A nanobody against an Xre family antitoxin, edit by edit

The starting design is a 123-residue nanobody (VHH) set against the antitoxin component of an Xre family toxin-antitoxin system, possibly just one domain of that protein. All structures and outcomes here are computed, and none has been checked by experiment.

Target sequence: MTTQQTTQTMKPATAAKKLGVYLEATPAEFREGVVSRAELNALQADPPAWLQELRRNGPHPRPVVAAKLGVSIAGLARGGVTEPLTTEQIEALKDDNPEWLRKERATQADVRKQNARIKKRDAERAAGQD

Starting design: QVQLVESGGGLVQAGGSLRLSCAASGATSDIAIMTWFRQAPGKEREFVAAVLLKSDYTTYLPSVKGRFTISRDNAKNTVYLQMSSLKPEDTAVYYCGGSRSSFSLRESSVDYWGQGTQVTVSS

Folding the sequences together gives this model.
Amino acid sequence: MTTQQTTQTMKPATAAKKLGVYLEATPAEFREGVVSRAELNALQADPPAWLQELRRNGPHPRPVVAAKLGVSIAGLARGGVTEPLTTEQIEALKDDNPEWLRKERATQADVRKQNARIKKRDAERAAGQD
Amino acid sequence: QVQLVESGGGLVQAGGSLRLSCAASGATSDIAIMTWFRQAPGKEREFVAAVLLKSDYTTYLPSVKGRFTISRDNAKNTVYLQMSSLKPEDTAVYYCGGSRSSFSLRESSVDYWGQGTQVTVSS
Repeated sequence: MTTQQTTQTMKPATAAKKLGVYLEATPAEFREGVVSRAELNALQADPPAWLQELRRNGPHPRPVVAAKLGVSIAGLARGGVTEPLTTEQIEALKDDNPEWLRKERATQADVRKQNARIKKRDAERAAGQD
Repeated sequence: QVQLVESGGGLVQAGGSLRLSCAASGATSDIAIMTWFRQAPGKEREFVAAVLLKSDYTTYLPSVKGRFTISRDNAKNTVYLQMSSLKPEDTAVYYCGGSRSSFSLRESSVDYWGQGTQVTVSS
């Protein structure tokens, strides 16, 4: 049926991930059923107030919290952060700067350095394999 | 009370053009999305186009994109569907819908419906 509207849909959890927001904090209508690609595209292009608020203030999903703190998700767990956090809570945690956070940020910085070295080495090997 | 009244339907030859209007009246301030749907005989109602009233963001059914244009006149509280390069498969009753949802384009999210206007495209 080449002229039919596409029925491509995704689970609300998938849409929330693509939007960078904590699913349980979204409106009930968003969490209900499925989200179409047209709806996702509209949300990205013209974020409603609830989406703008969630992106600005949270509560943020743990992957976003980890990114904002500069740590891994596993590092969040080691530090006892198992729940979503608001922007205010993230800033308070940064200001407090506990030892676990300093340690986990340093570990993640080392991982990034190691990955960059590996990526550079692999690219040099590929270029030399003419 | 919200009323939506469509007009502008009719009989037109393939390749022709029509402009549909949807005049909104009553307590319309909570409407966030205006939509057009259509229903051909024996088929389910299908989404055609929408405009998000805050930003004028528009989106279209892929098969009408480039041929149809949704627009609005805030002063008249009216939404239009300009249809060009009409094809026999565009024959349907066209319905205007108003939704209080901030994002949903589903038929089930439409809170207010017009009565429909018939568009018939002959070959």

Residues are numbered sequentially along each chain, not by an antibody scheme. The binder sits on the target through two loops. In CDR2, L52 and S55 meet the target's D46, with S55 making a hydrogen bond, and Y57 lies against the target's helical A42 and A45.

In CDR3, F103 nestles among the target's E29, F30, E39 and L43, while L105 rests on A38 and E39 and bonds to E39 through its own backbone. The binder's S101 and S109 hydrogen-bond to the target's E29, S104 to E39, and R106 to the backbone of V34. Its S102 touches the target's P48 and bonds to W50.

1. S109→Q, in CDR3, ranks worse than the starting design. The serine hydrogen-bonds to the target's E29, whereas glutamine hardly reaches that residue. Both side chains can donate a hydrogen bond, so the longer one probably places its polar end badly. S109 stays.

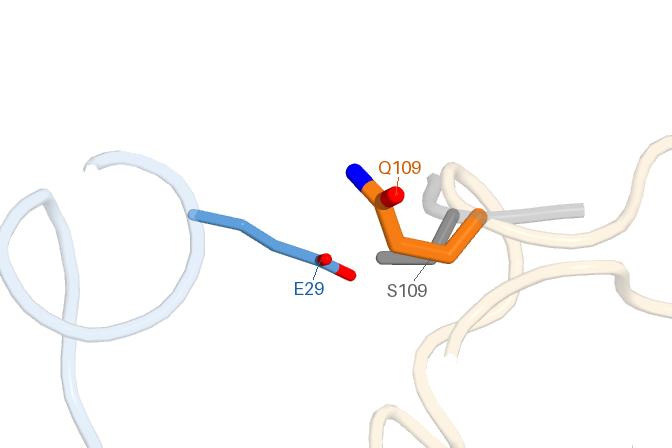
S109→Q beside the target's E29, with the old side chain gray, the new one orange and target residues blue. Throughout, dashed lines are the polar contacts of just the one model drawn; the text counts only contacts that most of the models share.

2. Y57→W, in CDR2, ranks about level with the starting design. The larger ring still covers the target's A42 and A45 and extends to N41, and the binder's L52 picks up A42. There seems to be room for extra bulk but no net reward for it, and the edit is not carried forward.

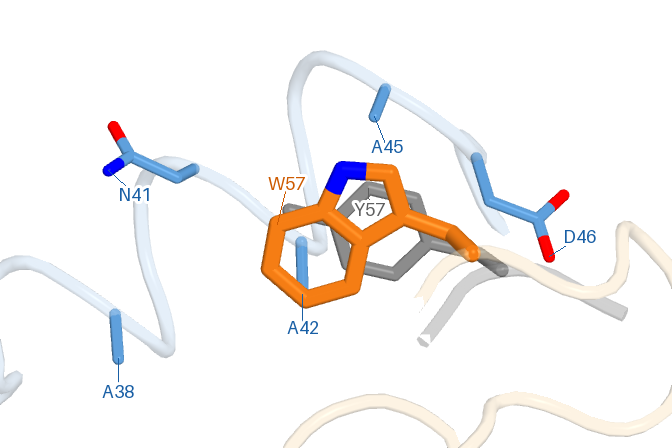
Y57→W with the target's A38, N41, A42, A45 and D46.

3. With F103→W, in CDR3, the design outperforms the start in silico. Tryptophan keeps phenylalanine's contacts with the target's E29, F30 and L43, gives up E39, and reaches P48 and W50. Its broader ring plausibly fills this largely hydrophobic patch more completely.

The pose also shifts. The binder's framework residue F47 meets the target's A38, Y57 meets N41, and S104 bonds to E29. In exchange, the binder's S101 loses its bond to E29, S102 leaves P48, and S55 no longer packs against D46. This becomes the best design so far.

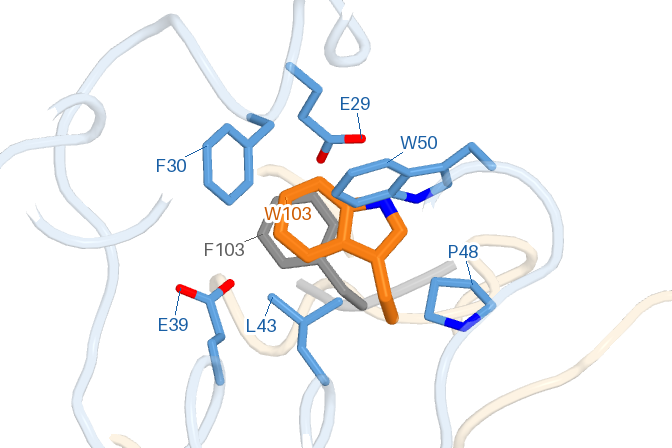
F103→W among the target's E29, F30, E39, L43, P48 and W50.

4. L52→V, in CDR2, gives a far poorer predicted binder than the W103 design. Leucine leans on the target's D46, but the shorter valine only grazes A42. The binder's S55 loses its hydrogen bond to D46, F47 leaves A38 and W103 leaves P48. New contacts, including a bond from Y57 to the target's N41, do not compensate. Leucine's reach may help seat the whole loop, and it is kept.

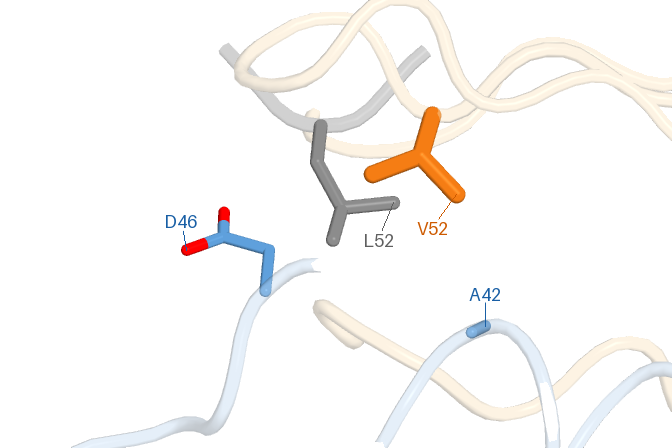
L52→V near the target's A42 and D46.

5. W103→N is far inferior by the score to the best design so far. The variant cannot be placed on the target with confidence, so its contacts cannot be read. A small polar amide presumably cannot replace a ring that spans the target's F30, L43, P48 and W50. W103 remains.

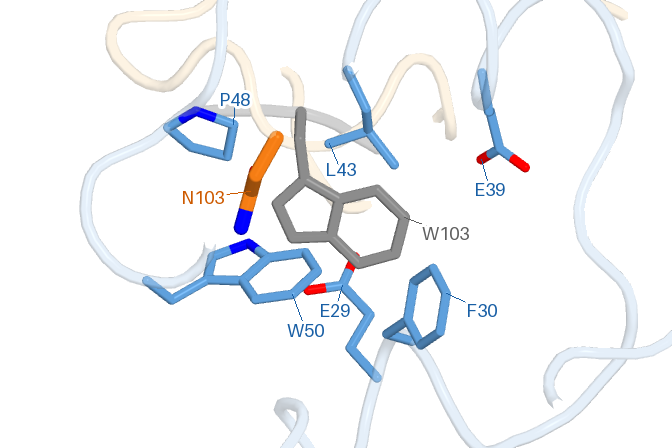
W103→N with the target's E29, F30, E39, L43, P48 and W50.

6. S104→R, in CDR3, leaves the ranking essentially unchanged. Serine hydrogen-bonds to the target's E29 and E39. Arginine forms a salt bridge with E39 and bonds to the backbone of E29, E32 and V34, as suits a positive group on an acidic surface. Among other shifts, however, the binder's W103 comes away from the target's P48 and W50, and F47 from A38. The gains and losses may cancel, and serine is retained.

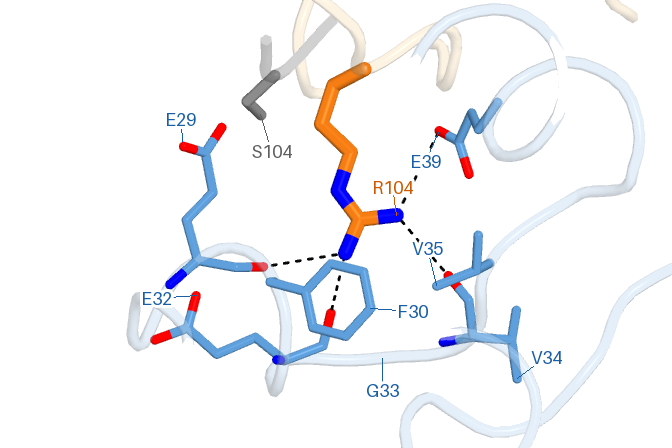
S104→R with the target's E29, F30, E32, G33, V34, V35 and E39.

7. After L105→G, in CDR3, the design is expected to be a much weaker binder than the best so far. No reliable pose emerges. Glycine removes the side chain that rests on the target's A38 and E39, and its flexibility may also loosen the backbone that bonds to E39. The edit is dropped.

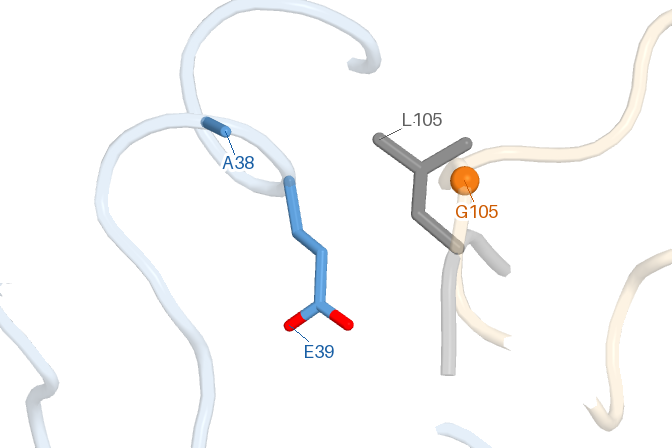
L105→G beside the target's A38 and E39.

8. Y57→F yields a better predicted binder than the best design so far. Only a hydroxyl is removed, and the ring still lies on the target's N41, A42 and A45. Elsewhere the binder's T59 gains a hydrogen bond to the backbone of the target's A38, and W103 regains E39, while S104 loses its bond to E39.

The ring's own contacts do not explain the gain. One possibility is that this alanine-rich face prefers a wholly nonpolar ring, which would also fit tryptophan, with its polar NH, bringing no benefit. The design carrying W103 and F57 is now the best so far.

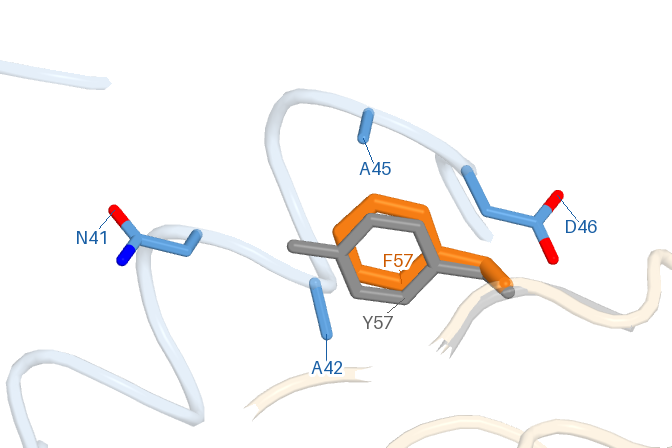
Y57→F against the target's N41, A42, A45 and D46.

9. L105→I underperforms that design in silico. Isoleucine still touches the target's A38 and E39, but the backbone hydrogen bond to E39 disappears, as does the contact between the binder's W103 and E39. Isoleucine branches right next to the backbone, which may nudge the loop out of bonding position. Leucine stays.

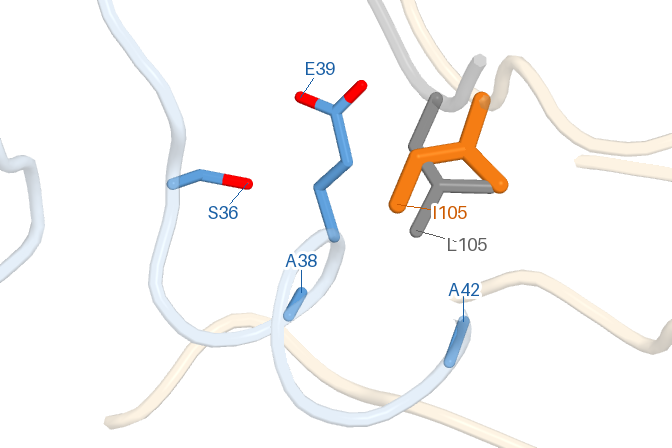
L105→I with the target's S36, A38, E39 and A42.

10. L52→V, this time with F57 present, ranks far worse than the best design so far. Leucine here spans the target's A42 and D46, while valine just brushes D46. The binder's F47 and T59 lose their contact and bond, respectively, with the target's A38, and R106 stops packing on E39. New bonds from the binder's S104 to E39 and S109 to E29 do not make up for this. As in design 4, shortening the side chain seems to unsettle contacts well beyond it, so L52 is kept.

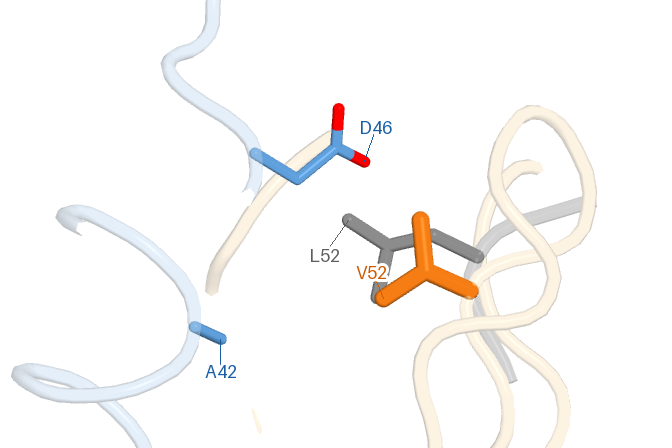
L52→V beside the target's A42 and D46.

11. R106→K, in CDR3, is inferior by the score to the best design so far. In the current pose, arginine forms a salt bridge with the target's E39, lies against F30 and E39, and bonds to the backbone of E29 and F30. Lysine keeps the salt bridge but leaves F30 and bonds to the backbone of V34 instead.

The binder's S104 switches from the target's E29 to E39, T59 loses its bond to A38, and W103 leaves W50. Charge alone appears insufficient, probably because arginine's flat, forked end can bridge several acceptors while also packing. R106 is retained.

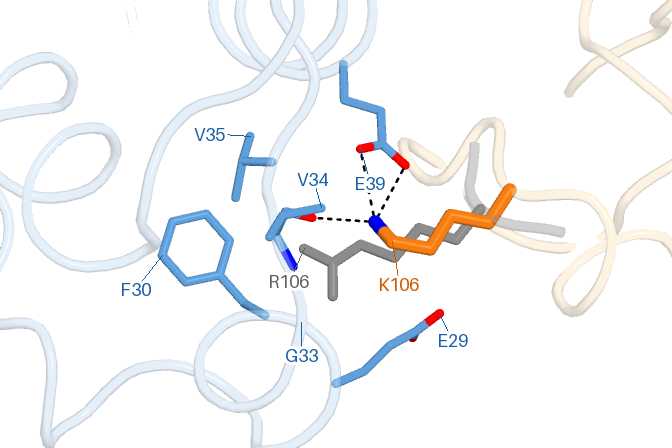
R106→K with the target's E29, F30, G33, V34, V35 and E39.

12. The S104→Y design is expected to bind much more weakly than the best so far, and its placement is too uncertain to interpret. The edit removes the serine that bonds to the target's E29. Since arginine is tolerated here in design 6, size alone is an unlikely cause, though a rigid ring may fail where a flexible chain can bend. Serine stays.

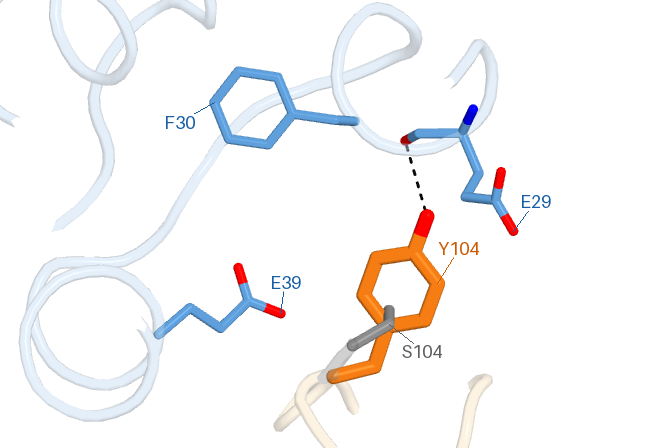
S104→Y near the target's E29, F30 and E39.

13. L105→G, now made alongside F57, ranks far below the best design so far. As in design 7, there is no trustworthy pose. Leucine's hold on the target's A38 and E39 seems to matter with either ring at binder position 57, and the edit is discarded.

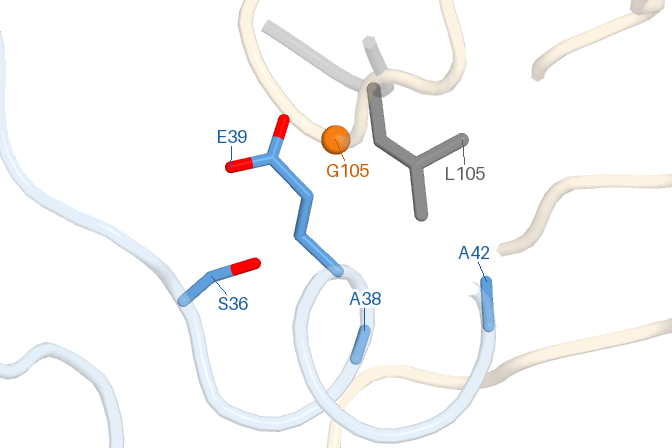
L105→G laid onto the earlier design's pose, with the target's S36, A38, E39 and A42.

14. R106→F makes a much poorer predicted binder than the best design so far, with no dependable pose. Phenylalanine offers a flat surface, but it can neither pair with the target's E39 nor donate side-chain hydrogen bonds to the backbone of E29 and F30. That loss likely explains the result, and arginine is kept.

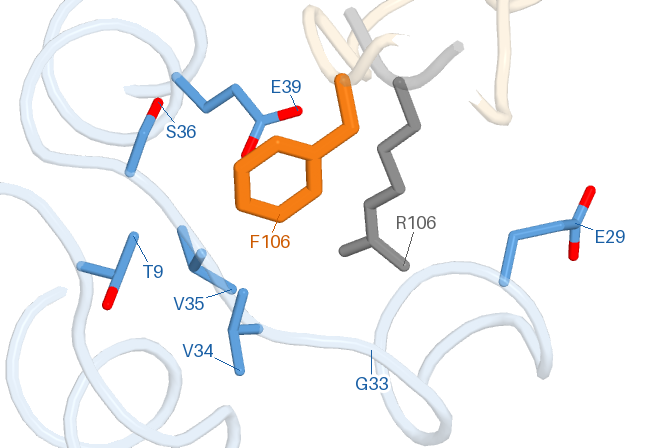
R106→F with the target's T9, E29, G33, V34, V35, S36 and E39.

15. R106→V underperforms the best design so far by a wide margin in silico. This variant, too, cannot be confidently placed. Valine lacks both reach and charge. That both uncharged replacements fall far, while lysine falls less, suggests that the salt bridge to the target's E39 is a major part of arginine's role. The edit is not kept.

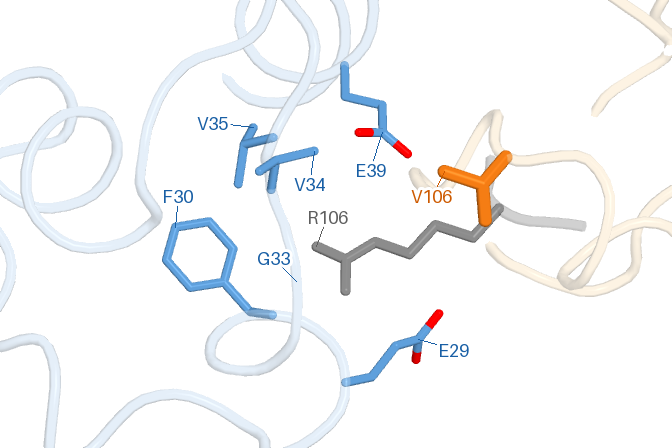
R106→V with the target's E29, F30, G33, V34, V35 and E39.

The best design overall is design 8, which carries Y57→F/F103→W. It ranks better than the start, and its predicted interface is moderately confident.

Final design: QVQLVESGGGLVQAGGSLRLSCAASGATSDIAIMTWFRQAPGKEREFVAAVLLKSDFTTYLPSVKGRFTISRDNAKNTVYLQMSSLKPEDTAVYYCGGSRSSWSLRESSVDYWGQGTQVTVSS

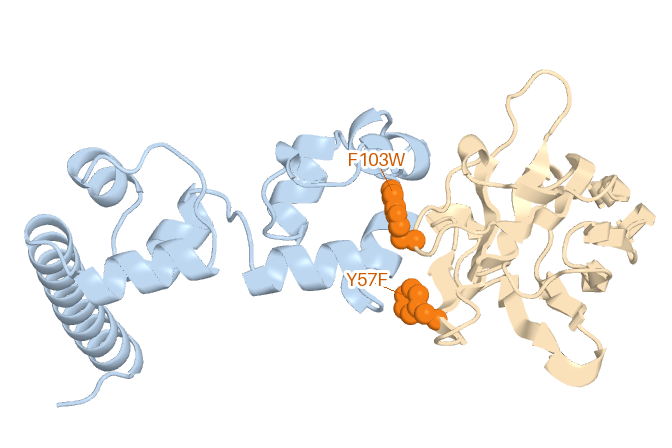
The whole final complex, with the target pale blue, the binder pale orange and the side chains changed from the start (F57 and W103) as orange spheres.

For this target, the predictions favor a CDR3 that combines hydrophobic packing with a well-placed positive charge. Binder position 103 does best with a large aromatic, tryptophan, across the target's F30, L43, P48 and W50. Position 105 favors leucine, resting on the target's A38 and E39 with its backbone bond intact. Position 106 favors arginine, paired with E39 and bonded to the neighboring target backbone. Position 104 accepts either serine or arginine toward the target's acidic residues.

In CDR2, the predictions favor phenylalanine at 57 over the target's N41, A42 and A45, and leucine at 52 to reach A42 and D46. They argue most strongly against valine at binder position 52, asparagine at 103, tyrosine at 104, glycine at 105 and hydrophobic residues at 106. Even the conservative choices of isoleucine at 105, lysine at 106 and glutamine at 109 are disfavored, and each disturbs a modelled hydrogen bond.